# Mutating a minibinder against a halobacterial universal stress protein

The target is a nucleotide-binding universal stress protein of the UspA family, from Halobacteria.

Target sequence: MDRPLVVTDPSDRAPELIQEAGELAADADVPLHVLTVVSDEEFQNDAEVIDSIADVEGGSYNTTAEEYAESVANSAITDLLSNLDIETEAIGRAVEGDSERADTILSVAEDNDCDYIFLVGQRRRPTGKAVFGDTAQRVILNSDQYVVTLTE

Starting binder: MSEEERKALERVIEFGRKYSKDYKKLVKQAEKYRKDYEYLAKNSKNKNIRIGAAALLILLDAGEKKKLYKSPLFKKLFRKYLKRLEEAQ

Co-folded model of the target and the binder:
Amino acid sequence: MDRPLVVTDPSDRAPELIQEAGELAADADVPLHVLTVVSDEEFQNDAEVIDSIADVEGGSYNTTAEEYAESVANSAITDLLSNLDIETEAIGRAVEGDSERADTILSVAEDNDCDYIFLVGQRRRPTGKAVFGDTAQRVILNSDQYVVTLTE
Amino acid sequence: MSEEERKALERVIEFGRKYSKDYKKLVKQAEKYRKDYEYLAKNSKNKNIRIGAAALLILLDAGEKKKLYKSPLFKKLFRKYLKRLEEAQ
Repeated sequence: MDRPLVVTDPSDRAPELIQEAGELAADADVPLHVLTVVSDEEFQNDAEVIDSIADVEGGSYNTTAEEYAESVANSAITDLLSNLDIETEAIGRAVEGDSERADTILSVAEDNDCDYIFLVGQRRRPTGKAVFGDTAQRVILNSDQYVVTLTE
Repeated sequence: MSEEERKALERVIEFGRKYSKDYKKLVKQAEKYRKDYEYLAKNSKNKNIRIGAAALLILLDAGEKKKLYKSPLFKKLFRKYLKRLEEAQ
């Protein structure tokens, strides 16, 4: 493990994955790249709440979707990885829709010469069978990296 | 500040601290404290208390209704405005 990338996710189990990626990066004495990808729709939904709060303060909302995504990655680093002695890099990316997520993850991994990708992409069905979400399936099928996934 | 305001402020600070590791439970319990947040937002002479209480009420409402309690943004903003109340205490 030389250049791991972990993808943030709003799922309940994403914190465990991010912490595990950080612990493995610390054990390997390597930096960890932390990526957040947001769609325009996700950004707009959060922006409505931010605008309401900014109105209370008398301010205005002036960040881009990419800047917002990077701030989410930075928050994950601060909240989950601050107890580890590792170097980290926060990366934010914005996409128009969910179909672009996998290609964006793969492009960031390639551009940063990452050898591992950590992402939440599995859930357990009532039958006990794990299935991949669309983004994770496409990352697994199209990556040249090791892919580490965690079941929801 | 009045005794009523001081007690309301203490309750919302203690509430925020109690559930700081379980935001799903935090947003589910927030209705118990709605009147305290509303009182502080309307009546405090301290601008930071009024703003903090109003922002926290908006955030907790969105956290439940839109499930934003899962978002790192929710966590960041909740901590910011809870700290604002703590510093005004």

Every structure and outcome here is a computed prediction, and nothing has been measured at the bench.

## Helices 3 and 4 of the binder

What does L73V do in the binder's helix 4? It brings a predicted gain. Leu73 lies against the target's Asp46, Ile50 and Tyr68, and the shorter valine keeps only the last two, while binder Lys76 picks up a hydrogen bond to target Ser75. Drawing a nonpolar group back from a charged aspartate may be what helps. This mutant becomes the template, the design on which further mutations are made.

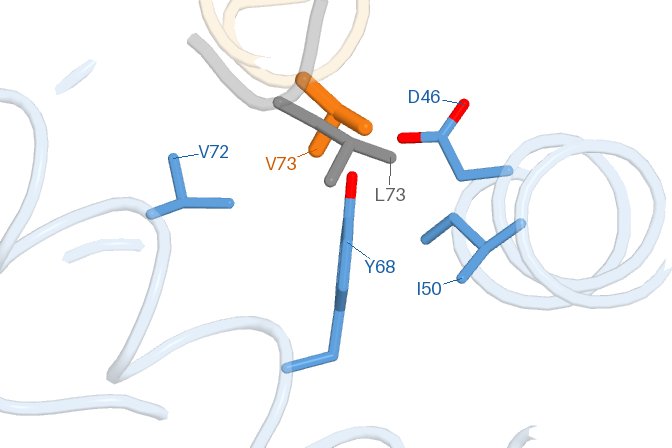
L73V with target Asp46, Ile50, Tyr68 and Val72; in the close-ups, the old side chain is gray, the new one orange and the target's residues blue. Dashes in these pictures mark polar contacts in a single prediction; the text goes by what most predictions agree on, which may be fewer bonds.

How does A55M fare in helix 3? Predicted affinity falls sharply, and the template stays. Ala55 only grazes target Ile53, and the mutant cannot be placed on the target with confidence. A light contact need not mean spare room, and methionine probably overfills this spot.

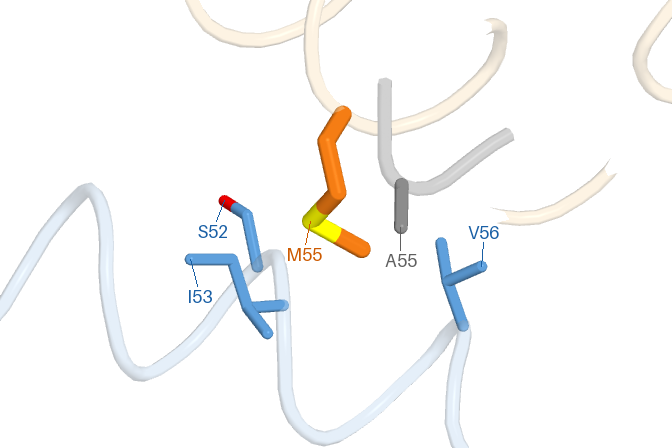
A55M with target Ser52, Ile53 and Val56.

What about A62L+Y81K, one mutation in each helix? The pair is a large predicted loss and is dropped. In the template, Ala62 sits against target Val49, while Tyr81 rests on target Ile53 and Glu57 and hydrogen-bonds to the latter. The mutant has no reliable binding geometry. Leucine may crowd Val49, or lysine may be a poor substitute for the aromatic ring, but the two effects cannot be separated.

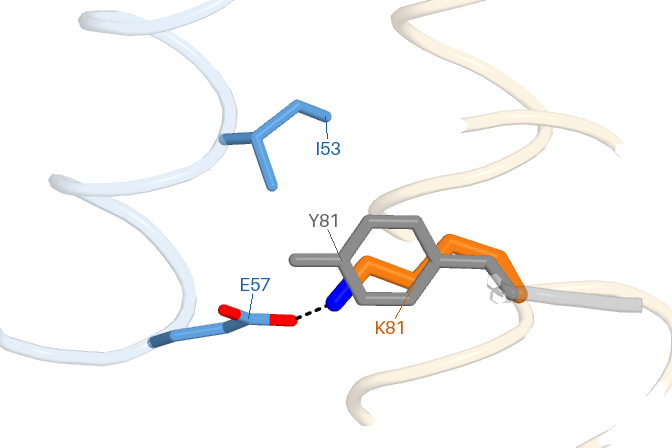
Y81K with target Ile53 and Glu57.

Where does A54Y+S71H lead? It is computed to be unfavorable and is not kept. Ala54 touches target Val56, and Ser71, at the start of helix 4, hydrogen-bonds to target Asp46. Both small side chains become rings, and the placement of the binder turns uncertain. Either ring could be an awkward fit.

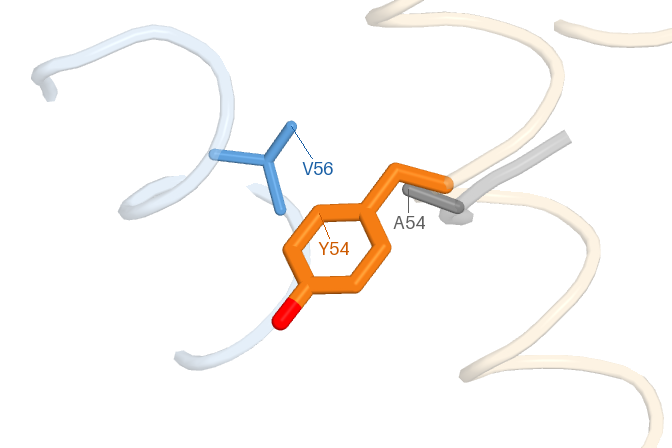
A54Y with target Val56.

What happens with L59A in helix 3? Predicted affinity falls, so leucine stays. Leu59 packs against target Ile53, which alanine can hardly reach. The likely cost is less buried hydrophobic surface, and with a single mutation we can assign the loss to this position.

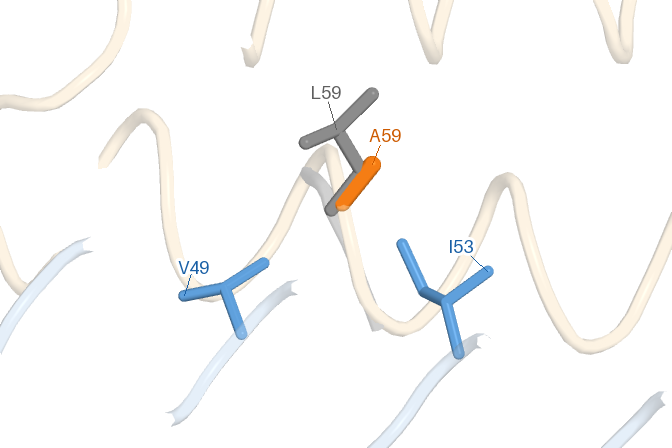
L59A with target Val49 and Ile53.

## The connecting loop and the helices around it

How does L68M+Y69V play out in the loop between helices 3 and 4? The result is a predicted gain, and this mutant is the new template. Binder Leu68 contacts target Val49, and the longer, more flexible methionine reaches both Val49 and Asp46. Neither Tyr69 nor Val69 holds a steady contact, and binder Val73 loses touch with target Ile50. Methionine's wider reach is a plausible explanation, though valine could also contribute by reshaping the loop.

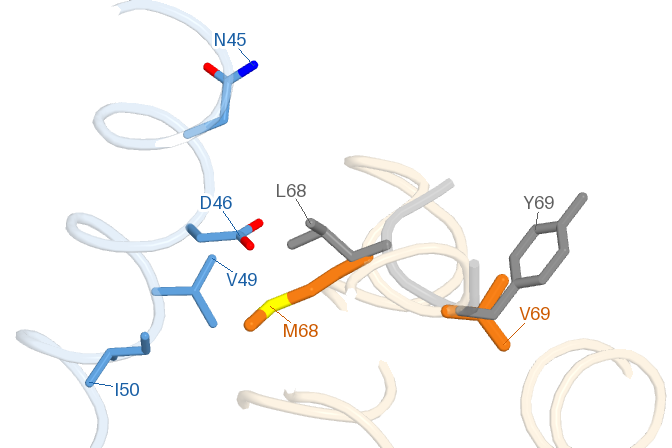
L68M+Y69V with target Asn45, Asp46, Val49 and Ile50.

What comes of K24Q+A55L? Predicted affinity drops steeply, and the pair is discarded. Lys24, in the binder's helix 2, has no lasting target contact in this template, while Ala55 brushes target Ile53 and Val56. As with methionine at 55, no dependable complex emerges. Crowding there would explain both results, although the mutation at 24 cannot be ruled out.

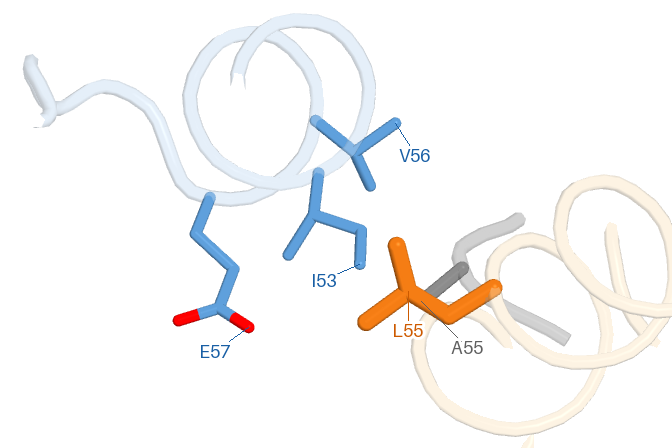
A55L with target Ile53, Val56 and Glu57.

And K24S+K66W? This mutant is computed to be unfavorable, leaving the template as it is. Position 24 has no steady contact before or after. In the loop, Lys66 forms a salt bridge with target Glu48, and tryptophan offers no contact in its place. Binder Val73 regains target Ile50, but binder Ser71 loses its hydrogen bond to target Asp46. Giving up polar contacts for so little may account for the loss.

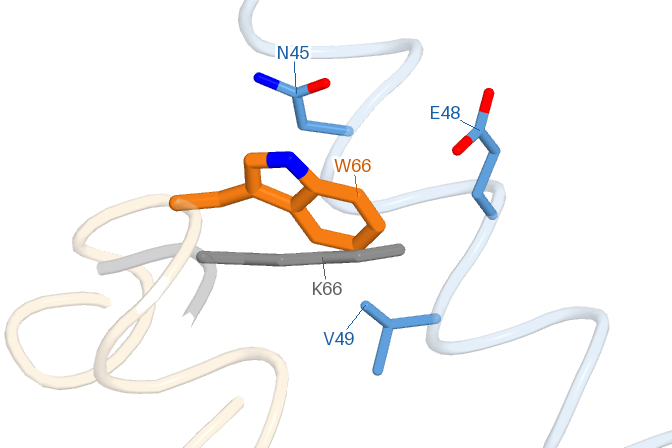
K66W with target Asn45, Glu48 and Val49.

What do we get from L77K+Y81F in helix 4? We get a predicted loss, and neither mutation is kept. Leu77 lightly touches target Ile50 and Ile53, whereas lysine makes no steady contact. Phe81 still covers target Ile53 and Glu57 but lacks the hydroxyl that bonds to Glu57. Elsewhere, binder Ile51 slips off target Glu57 and binder Ser71 loses its bond to target Asp46. New salt bridges, from binder Lys70 to target Asp12 and binder Arg79 to target Asp79, apparently do not compensate. The missing hydroxyl and a charge beside two isoleucines are both plausible causes.

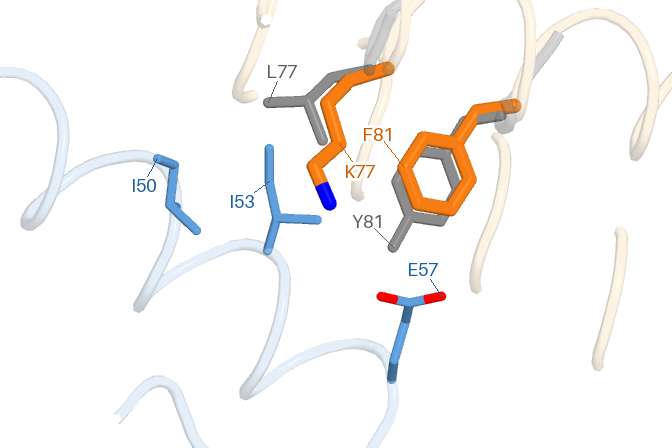
L77K+Y81F with target Ile50, Ile53 and Glu57.

Which way does I58M+R84L go? Predicted affinity falls, and the template stands. In helix 3, Ile58 lies on target Ser52 and Ile53, and methionine keeps both and adds Val56. In helix 4, Arg84 forms a salt bridge with target Glu57, which uncharged leucine cannot do. The broken bridge is an obvious suspect, but this pair does not clear the methionine.

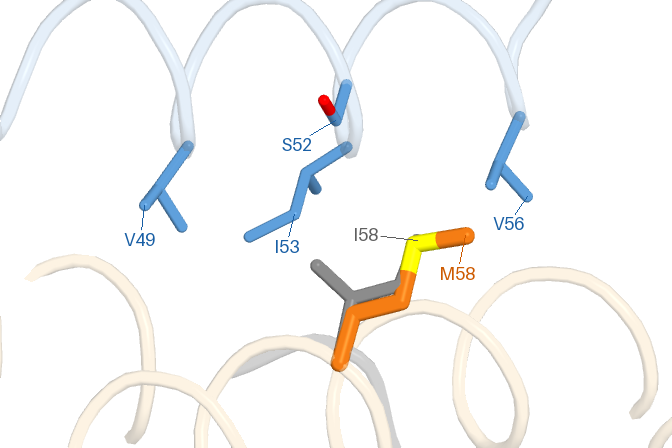
I58M with target Val49, Ser52, Ile53 and Val56.

What is the effect of Q29N+S71T? Predicted affinity is essentially unchanged, and the template is retained. Position 29, in helix 2, has no steady target contact either way. Thr71 loses the hydrogen bond that serine makes to target Asp46, while binder Lys70 settles against target Pro10, and binder Pro72 against target Ser75 and Ala76. That hydrogen bond therefore seems dispensable, at least when other contacts take over.

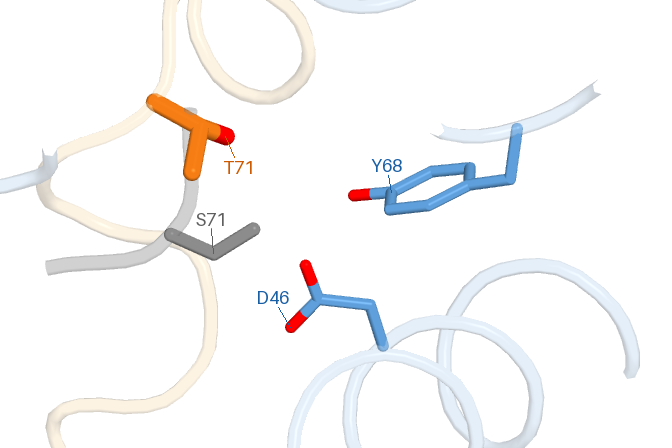
S71T with target Asp46 and Tyr68.

How about K66M+K76F? The pair is computed to be strongly unfavorable and is set aside. Methionine cannot reproduce the salt bridge from Lys66 to target Glu48, and phenylalanine puts a rigid ring where Lys76 just skims target Ser75. The mutant's position on the target is too uncertain to show whether lost charge or added bulk matters more.

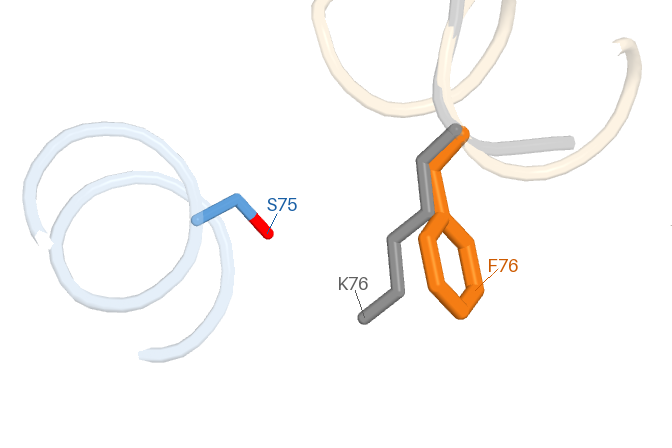
K76F with target Ser75, with the mutant laid onto the earlier design's pose.

What does I58M+K70N give? It gives a predicted loss and goes no further. Met58 again adds target Val56 to Ser52 and Ile53, while in the loop both Lys70 and Asn70 only graze target Pro10. The contacts do not explain the decline. Both mutants carrying Met58 fall behind, which hints that branched isoleucine fits better, though each has a second mutation.

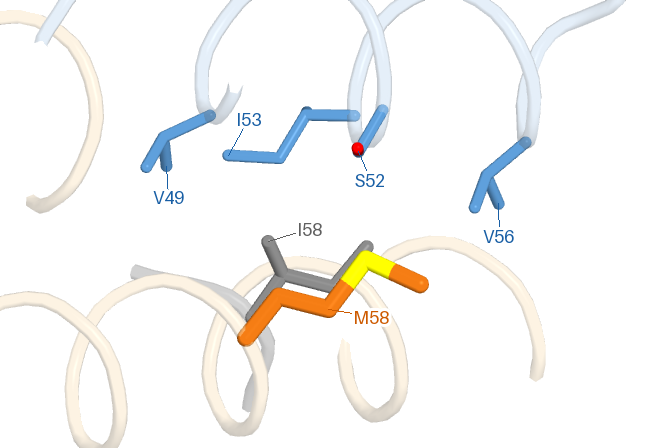
I58M with target Val49, Ser52, Ile53 and Val56.

## Helix 2 and the main binding face

What follows from N43K in the binder's helix 2? It is computed to be about neutral and is not adopted. Neither asparagine nor lysine contacts the target steadily. The target is acidic, but a positive charge with no partner in reach seems to add little.

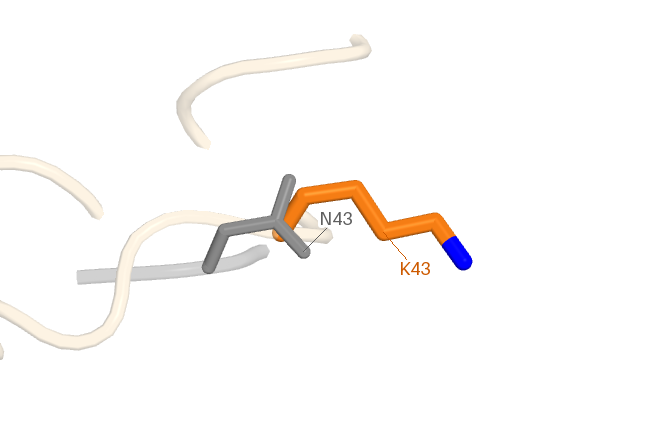
N43K, with no target residue near enough to be drawn.

How does the interface respond to I58V+Y81W? Predicted affinity falls a long way, so Ile58 and Tyr81 remain. Valine, one carbon shorter, keeps target Ile53 but loses Ser52. Tryptophan still lies on target Ile53 and Glu57, yet the hydrogen bond to Glu57 disappears, as does the salt bridge from binder Arg84. Thinner packing and the loss of both polar links to Glu57 probably add up.

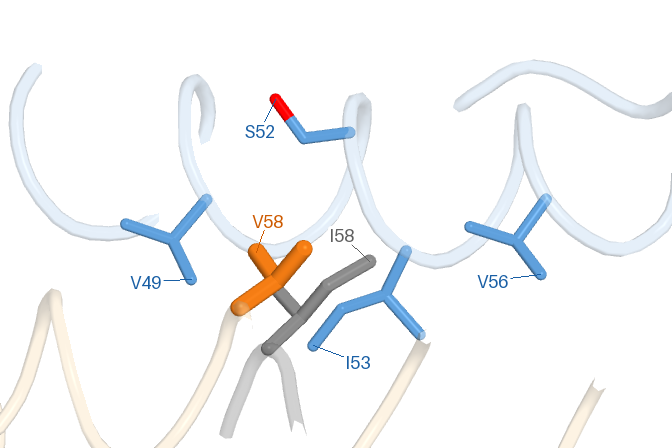
I58V with target Val49, Ser52, Ile53 and Val56.

What does A54K+K70F do? It produces a large predicted gain and becomes the template. Lys54 touches target Val56 just as alanine does, so this position can take a long, flexible side chain. Where Lys70 only skims target Pro10, Phe70 packs against target Thr36, Val38, Glu42 and Val72, and its backbone hydrogen-bonds to target Asp46. Binder Val69 now meets target Pro10 and Glu42 and makes its own backbone bond to Asp46.

Some contacts go: binder Lys66 leaves target Glu48, binder Ser71 leaves target Asp46, and binder Pro72 leaves target Val72. The aromatic ring appears to anchor the loop in a new position on a partly hydrophobic patch. That makes Phe70 the likelier source of the gain, although it is never tested without Lys54.

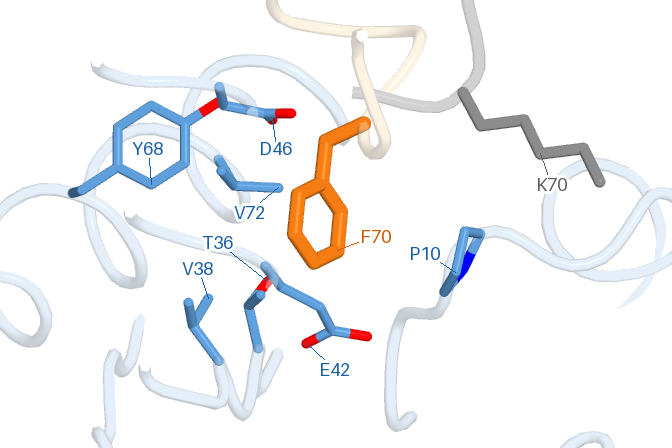
K70F with target Pro10, Thr36, Val38, Glu42, Asp46, Tyr68 and Val72, with the old binder laid onto the new pose.

What about K67G in the same loop? It is a large predicted loss, and lysine stays. In this template, Lys67 supplies the salt bridge to target Glu48, and glycine makes no steady contact. The neighbors suffer too: binder Val69 loses target Glu42 and its backbone bond to Asp46, and binder Phe70 loses target Thr36. Removing the bridge while making the backbone more flexible probably loosens the whole loop.

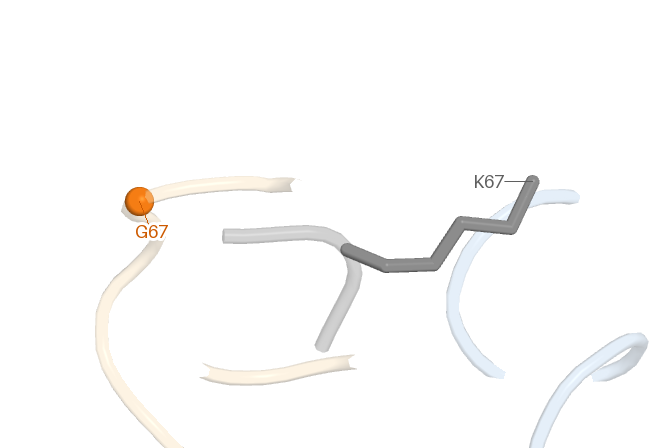
K67G, with the old binder laid onto the new pose and no target residue near enough to be drawn.

## What the target wants from a binder

The best design carries A54K+L68M+Y69V+K70F+L73V. Its interface is modelled with confidence, and it represents a large predicted gain over the start.

Final binder: MSEEERKALERVIEFGRKYSKDYKKLVKQAEKYRKDYEYLAKNSKNKNIRIGAKALLILLDAGEKKKMVFSPVFKKLFRKYLKRLEEAQ

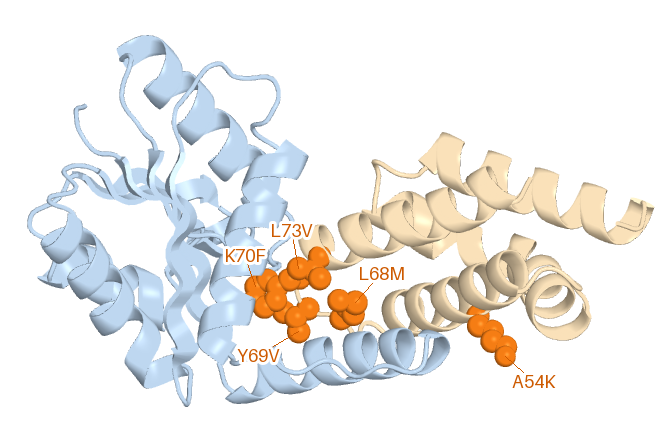
The whole final complex, with the target pale blue, the binder pale orange and the side chains that differ from the start as orange spheres.

The predictions favor close nonpolar packing along the target's helical face of Val49, Ile50, Ile53 and Val56. Binder Ile51, Ile58, Leu59, Ala62 and Met68 supply it, with Ala55 kept small. Nearby, compact Val73 suits target Tyr68 and Val72.

In the binder's loop, they favor an aromatic side chain at 70, lying on target Thr36, Val38 and Val72, with the backbone of residues 69 and 70 bonded to target Asp46.

They also favor specific partners for the target's acidic residues. Binder Tyr81 and Arg84 hold target Glu57, and binder Lys67 pairs with target Glu48. The final model adds salt bridges from binder Lys24 to target Asp12, and from binder Lys75 and Arg79 to target Asp79, though their individual worth is untested.

The clearest things to avoid are bulk at 55, trimming Leu59 to alanine and putting glycine at 67. Mutants that replace Ile58, Tyr81 or Arg84 also show predicted losses, but always alongside a second mutation, so that caution is less certain.